# Fitting antibody side chains to Immunity protein 42

An arginine on a helix of Immunity protein 42, from Pseudomonadota, sat at the heart of the site studied here, offering a charged tip to acidic partners and a long stem to aromatic rings. The binder was an antibody Fv, with each chain numbered sequentially rather than by an antibody scheme. All structures and effects on binding were computed, not measured.

Target sequence: MLSGNPDSFAIWCDAVDLWSTPDFANGCLGYFMGGELIWSNRSTLGVDLSMLARLYCMKNSVEDADLFHRPPSDAYRELCERAFPSMDSAAESSDFTHLVSAESLSDEGHYVFLIEDEKMAKLIYGFKENSREIGEVVLACGEFQSVVRDALAKCPKEFNTGGR

Starting heavy and light chains: VH: EVKLLESGGGLVQPGGSLKLSCAASGFTISTYFMNWVRQAPGKGLEWIGEIFPSRGMVNYTPSLKDKFIISRDNAKNTLYLQMIKVRSEDTALYYCVRENADYFVLDSWGQGTLVTVSA VL: QAVVTQESALTTSPGETVTLTCRSSTGDLKNIFFVNWVQEKPDHLFTGLIGGTSNRAPGVPARFSGSLIGDKAALTITGAQTEDEAIYFCALWDLELYVFGGGTKLTVL

In the starting model that arginine, target R54, formed salt bridges with heavy-chain E50 and E99 and lay against heavy-chain F33 and F52 and light-chain W93. The heavy chain also reached a target loop around F24, while light-chain CDR-L3 met target K59. Each design below was built on the best one so far, called the parent, and compared with it.

## 1. Light-chain W93Y/D94N

Light-chain W93Y/D94N was expected to hurt binding. In CDR-L3, W93 had rested against target R54, whereas the smaller tyrosine only grazed target A53 and R54. The neutral N94 had a backbone hydrogen bond to target K59 in place of the aspartate's salt bridge. Reduced cover for the arginine and the missing charge pair were both plausible costs, and the parent was kept.

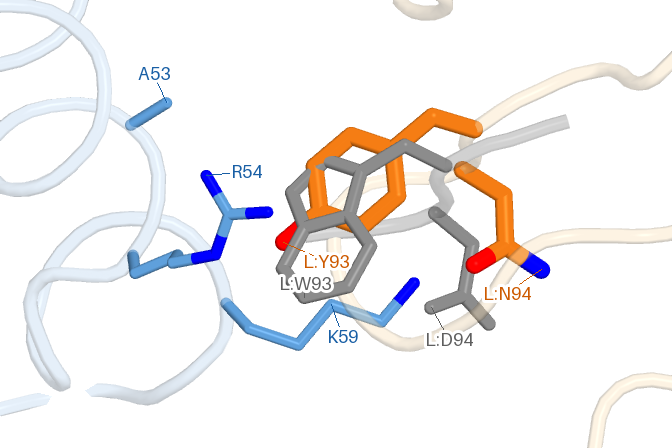
Light-chain W93Y/D94N beside target A53, R54 and K59, with old side chains in gray, new ones in orange and target residues in blue. These views use one predicted model apiece and draw its polar contacts as dashes; the description keeps to bonds found in a majority of the models.

## 2. Heavy-chain A101G / light-chain S54R

Combining heavy-chain A101G with light-chain S54R was also predicted to hurt. The methyl group of A101, in CDR-H3, had fitted against target G46 and V47, and glycine left only faint contact with target G46 and S50. In CDR-L2, arginine gave up the serine's hydrogen bond to target K157 and merely brushed target A153. Neither swap appeared to replace what it removed, and neither was kept.

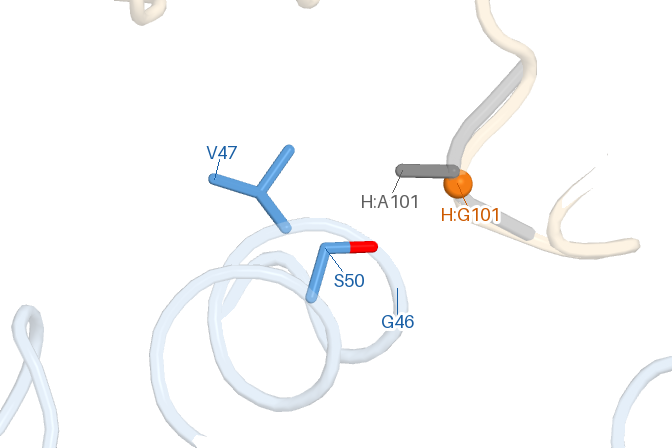
Heavy-chain A101G near target G46, V47 and S50.

## 3. Heavy-chain Y103A / light-chain F34K

Heavy-chain Y103A with light-chain F34K was expected to hurt badly. Y103 in CDR-H3 had touched target N160 and hydrogen-bonded to target R164, but alanine made no lasting contact. In CDR-L1, a ring against target L152 became a positive charge near target R54, a likely source of repulsion. The binder shifted, heavy-chain D102 lost its salt bridge to target R164, and the parent stayed.

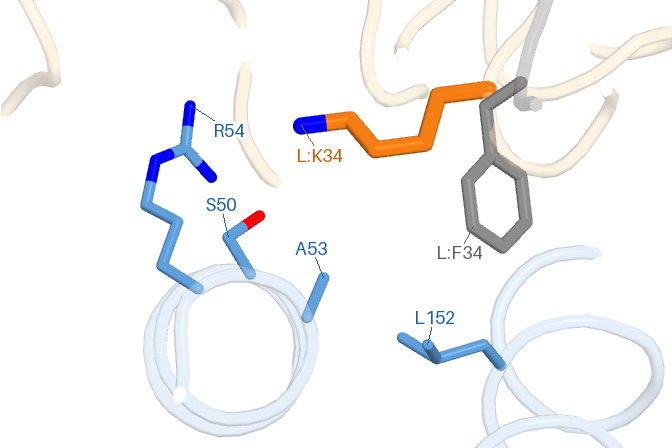
Light-chain F34K among target S50, A53, R54 and L152.

## 4. Heavy-chain P53Y / light-chain N31D

The prediction for heavy-chain P53Y with light-chain N31D was that they would hurt severely. P53 in CDR-H2 had sat against target M51, and N31 in CDR-L1 had lightly touched target R149. The variant could not be placed reliably, so its contacts were unknown. A large ring replacing a compact proline might have crowded the target helix or altered the binder's loop. Both swaps were dropped.

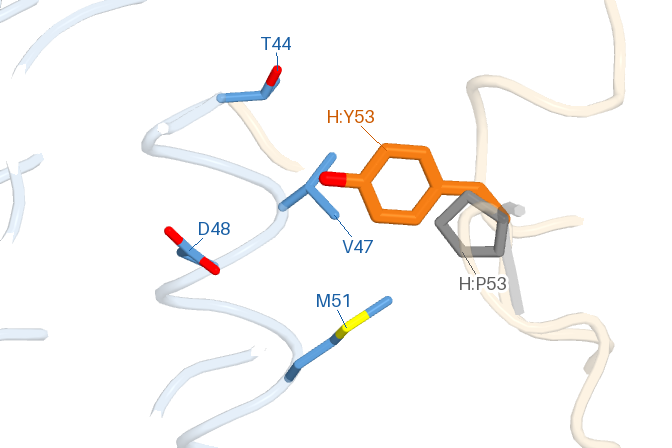
Heavy-chain P53Y laid onto the parent's pose, near target T44, V47, D48 and M51.

## 5. Heavy-chain F33S/F104N

Heavy-chain F33S/F104N was expected to hurt greatly and was not kept. F33 in CDR-H1 had covered target S50, M51 and R54, while F104 in CDR-H3 had lain among target L49, S50, L152 and P156. With both rings replaced by short polar groups, no dependable binding arrangement emerged. Losing so much contact surface at once was a likely cause.

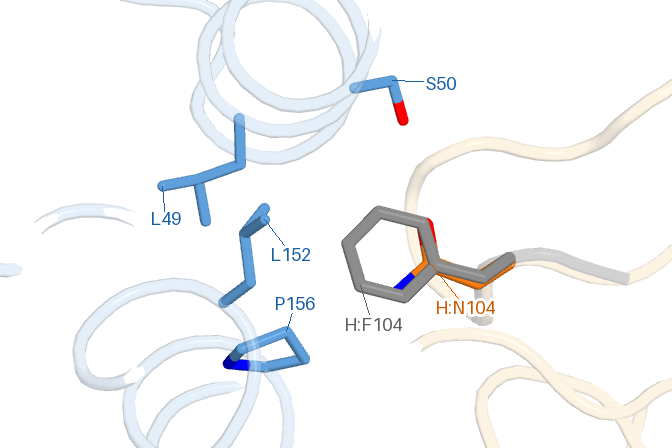
Heavy-chain F104N laid onto the parent's pose, near target L49, S50, L152 and P156.

## 6. Heavy-chain N100H/F104Q

Two CDR-H3 swaps, heavy-chain N100H/F104Q, were expected to help, and this design became the parent. N100 had made no consistent contact, but histidine leaned on target F24 and hydrogen-bonded to the backbone of target D23. Q104 gave up some of the phenylalanine's hydrophobic contacts, yet still touched target P156 and added a hydrogen bond to the backbone of target L152.

Heavy-chain P53 also gained contact with target V47, while light-chain D94 lost its salt bridge to target K59 and light-chain L95 left target M58. The new backbone bonds may have outweighed these losses, though neither swap could be credited alone.

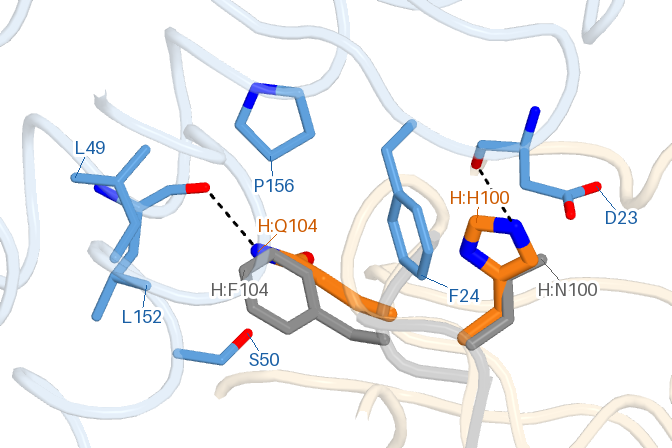
Heavy-chain N100H/F104Q with target D23, F24, L49, S50, L152 and P156.

## 7. Heavy-chain A101S / light-chain W93Y

Pairing heavy-chain A101S with light-chain W93Y was predicted to hurt, so the parent stood. Serine kept the alanine's contacts with target G46 and V47. This time Y93 stayed against target R54 and even hydrogen-bonded to it, although heavy-chain H100 lost contact with target F24. The contacts did not clearly explain the result, but a hydroxyl beside a hydrophobic patch or a smaller ring over the arginine might have fitted less well.

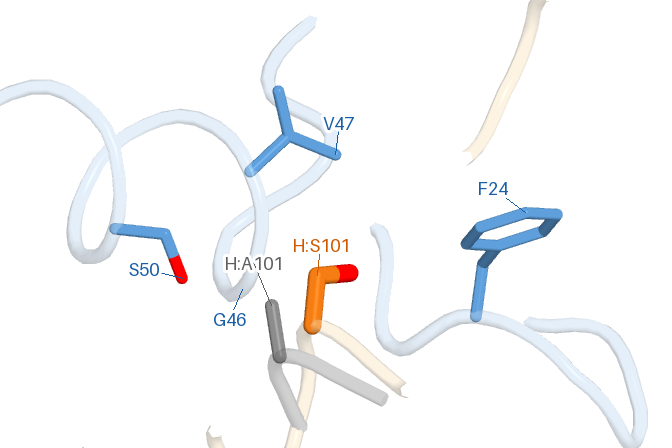
Heavy-chain A101S near target F24, G46, V47 and S50.

## 8. Heavy-chain T31D / light-chain L95Y

Heavy-chain T31D together with light-chain L95Y was expected to help, and both were carried into the new parent. In CDR-H1, aspartate touched target F24 just as threonine had. In CDR-L3, leucine had touched only target K59, whereas tyrosine spread across target A53, M58 and R149. Light-chain D94 regained its salt bridge to target K59, and light-chain F33 lost contact with target R149. The tyrosine's broad surface suggested a reason for the gain, but it was not tested alone.

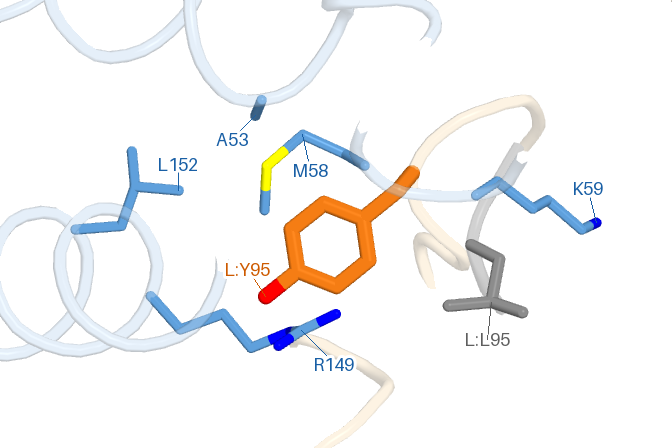
Light-chain L95Y among target A53, M58, K59, R149 and L152.

## 9. Heavy-chain F52W/N59I

In CDR-H2, heavy-chain F52W/N59I was expected to make little difference, and the parent was retained. Tryptophan met the same target residues as phenylalanine, M51 and R54. N59 had only skimmed target R54, and isoleucine found no steady partner. Heavy-chain Q104 lost its bond to the backbone of target L152. The larger ring seemed tolerated without offering anything new.

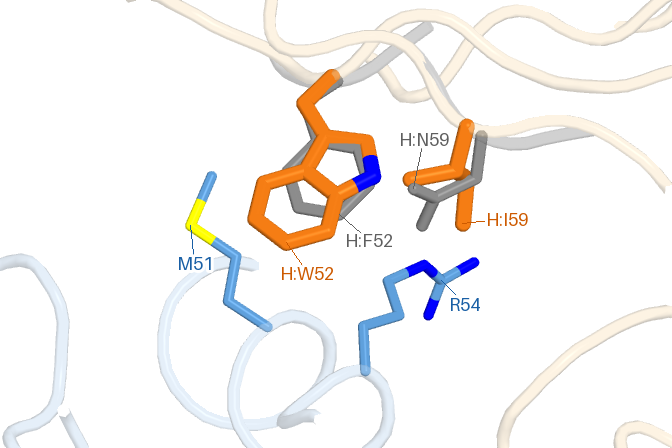
Heavy-chain F52W/N59I beside target M51 and R54.

## 10. Heavy-chain F33Y / light-chain Y95N

Predicted binding was badly hurt by heavy-chain F33Y with light-chain Y95N. The first swap added a hydroxyl to the ring covering target S50, M51 and R54, and the second removed the ring spanning target A53, M58 and R149. The model gave no trustworthy placement, leaving it unclear whether crowding, lost surface or both were responsible. The design was set aside.

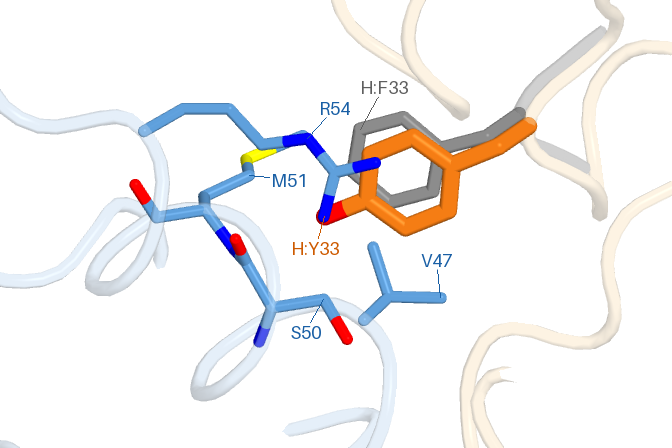
Heavy-chain F33Y laid onto the parent's pose, near target V47, S50, M51 and R54.

## 11. Heavy-chain D102T/Y103F

Heavy-chain D102T/Y103F, in CDR-H3, was expected to hurt and was not adopted. D102 had hydrogen-bonded to the backbone of target A25, while threonine bonded to that of target D23 and touched target F159 and T161. Position 103 moved from target N160 to T161.

Other contacts appeared, including a bond from heavy-chain Y32 to target D23. However, heavy-chain H100 lost its backbone bond to that residue, and heavy-chain P53 and A101 left target V47 and G46, respectively. The new contacts apparently did not make up for those displaced.

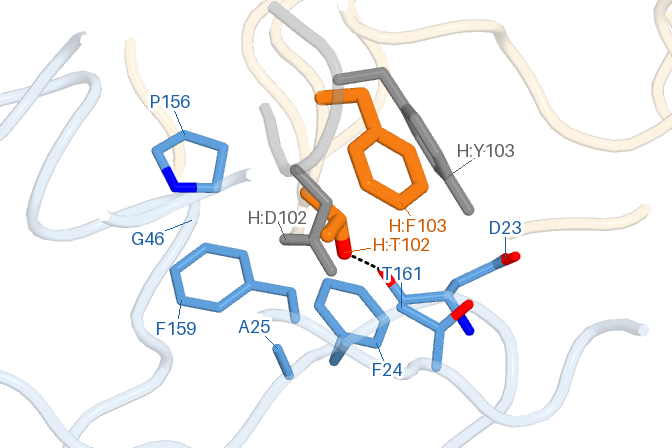
Heavy-chain D102T/Y103F with target D23, F24, A25, F159 and T161.

## 12. Heavy-chain F33H / light-chain E96Y

Heavy-chain F33H plus light-chain E96Y was expected to hurt a great deal. A smaller, more polar ring replaced the phenylalanine over target S50, M51 and R54, and CDR-L3 lost the glutamate that had paired with target K59. Either might have mattered, but the predicted complex was too uncertain to show which. The parent remained.

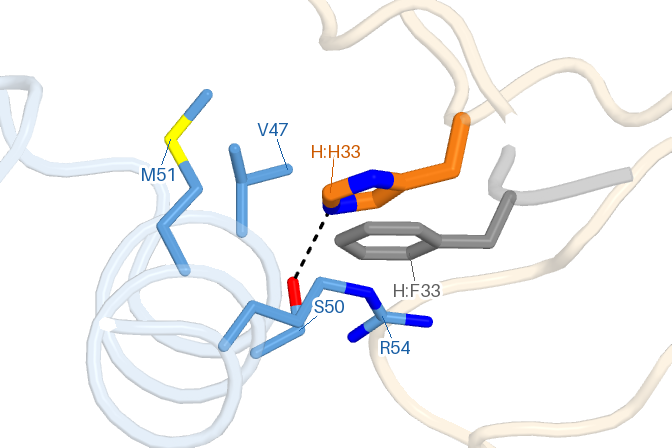
Heavy-chain F33H laid onto the parent's pose, near target V47, S50, M51 and R54.

## 13. Light-chain Y95R/E96P

The modelled effect of light-chain Y95R/E96P was to hurt binding, and the pair was discarded. Arginine left the tyrosine's patch of target A53, M58 and R149 to lie along target K59, N60 and S61 and form a salt bridge with target E116. Proline lost the glutamate's bridge to target K59 and hardly reached the surface. As the binder shifted, light-chain F34 lost target L152 and light-chain S54 lost target K157. The new charge pair seemed too little compensation.

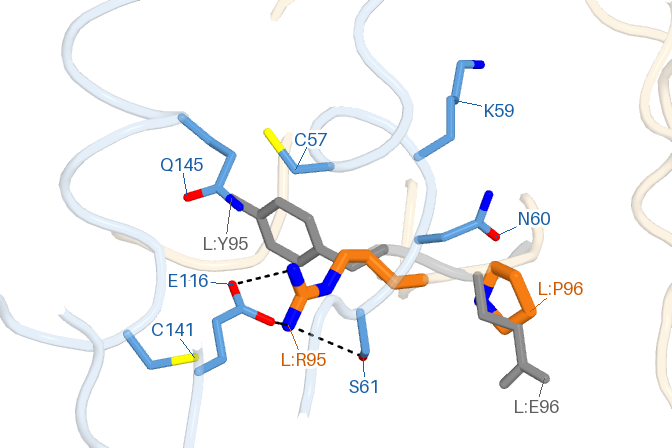
Light-chain Y95R/E96P near target K59, N60, S61 and E116, with the parent laid onto the new pose.

## 14. Heavy-chain Y32W / light-chain D94R

Heavy-chain Y32W with light-chain D94R was expected to hurt sharply. Y32 in CDR-H1 had rested on target F24, and D94 had formed a salt bridge with target K59. No reliable complex was predicted. Reversing the charge beside a lysine was an obvious suspect, though the bulkier tryptophan could also have interfered. The parent was unchanged.

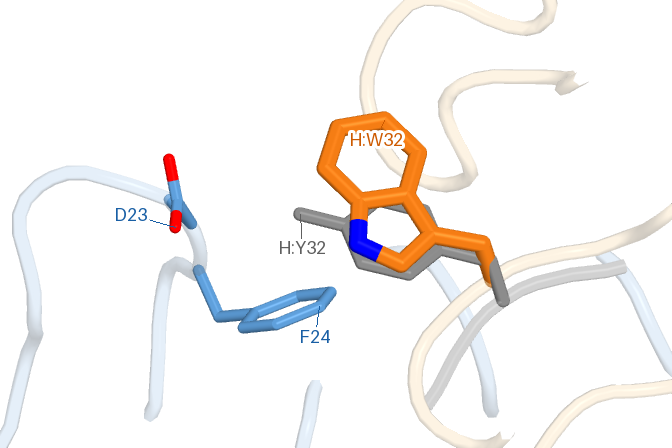
Heavy-chain Y32W laid onto the parent's pose, beside target D23 and F24.

## 15. Heavy-chain F33I/F52H

With heavy-chain F33I/F52H, the swaps were again predicted to hurt, and the parent held. Isoleucine kept target M51 but lost the phenylalanine's contacts with target S50 and R54. H52 still touched target M51 and R54. Elsewhere, heavy-chain M57 gained target F96 and light-chain S54 lost its bond to target K157. A branched side chain probably covered this helix less fully than a flat ring.

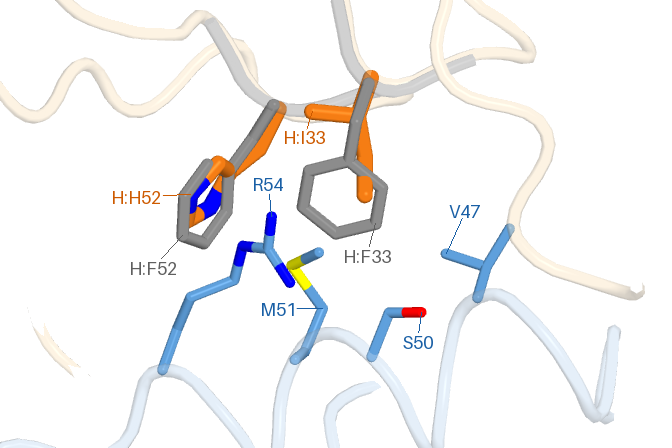
Heavy-chain F33I/F52H against target V47, S50, M51 and R54.

## 16. Heavy-chain E99F / light-chain F33P

Heavy-chain E99F with light-chain F33P was expected to help, making this the new parent. In CDR-H3, E99 had formed a salt bridge with target R54, whereas phenylalanine only brushed target S50 and R54. In CDR-L1, F33 had lacked a steady contact, but proline settled against target L152.

Light-chain F34 moved from target L152 to S50, light-chain N31 met target R149, and heavy-chain Y32 hydrogen-bonded to target D23. Light-chain E96 lost its salt bridge to target K59. A better seated CDR-L1 might have outweighed the lost charge pairs, but the two swaps were not separated.

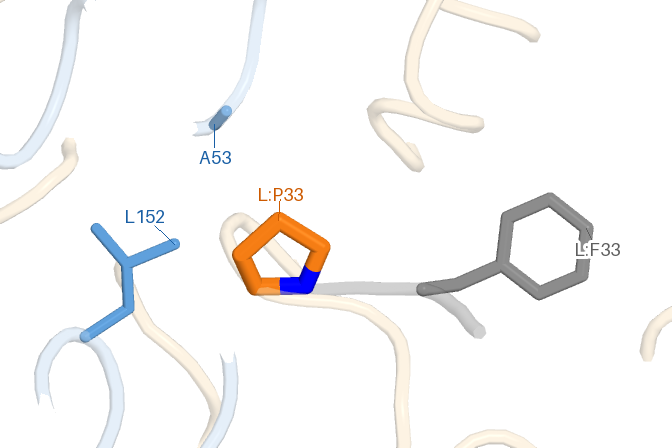
Light-chain F33P beside target A53 and L152, with the parent laid onto the new pose.

## The resulting antibody

Design 16 was the best overall, with a confidently modelled interface and far better predicted binding than the start. It carried heavy-chain T31D/E99F/N100H/F104Q and light-chain F33P/L95Y.

Final heavy and light chains: VH: EVKLLESGGGLVQPGGSLKLSCAASGFTISDYFMNWVRQAPGKGLEWIGEIFPSRGMVNYTPSLKDKFIISRDNAKNTLYLQMIKVRSEDTALYYCVRFHADYQVLDSWGQGTLVTVSA VL: QAVVTQESALTTSPGETVTLTCRSSTGDLKNIPFVNWVQEKPDHLFTGLIGGTSNRAPGVPARFSGSLIGDKAALTITGAQTEDEAIYFCALWDYELYVFGGGTKLTVL

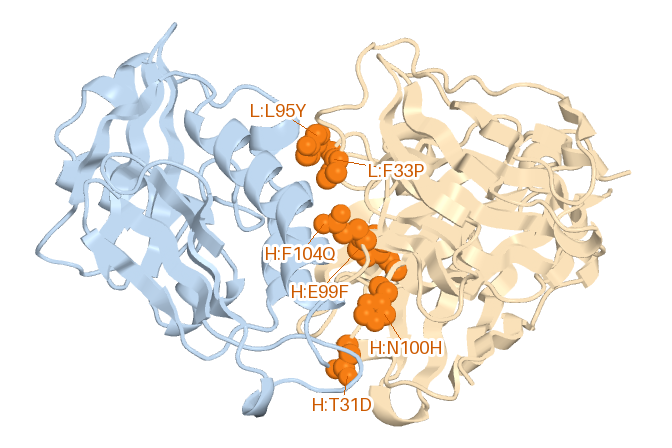
The final complex, with the target in pale blue, the binder in pale orange and side chains that differ from the start as orange spheres.

## What the predictions favored

Because swaps came in pairs, these preferences were inferences. Around target M51 and R54, the predictions favored aromatic cover from heavy-chain F33 and F52 and light-chain W93, with heavy-chain E50 supplying a negative charge. Every design that replaced heavy-chain F33 or light-chain W93 fared worse, while tryptophan at heavy-chain 52 seemed acceptable and the acid at heavy-chain 99 dispensable. Heavy-chain R55 paired with target E103 and D107 at both start and finish, but was never varied.

Near target G46 and V47, small nonpolar side chains were favored, as in heavy-chain P53 and A101. Exposed target backbone at D23, A25 and L152 suited hydrogen-bonding partners, namely heavy-chain H100, D102 and Q104, while heavy-chain Y32 and Y103 held rings against target F24 and N160. On the light chain, the favored set was a proline at 33 against target L152, a broad ring at 95 across target A53, M58 and R149, and an acid at 94 facing target K59.

The predictions argued against placing positive charges near target R54 or K59, stripping away the central rings, and accepting new contacts that pulled the binder off its established ones.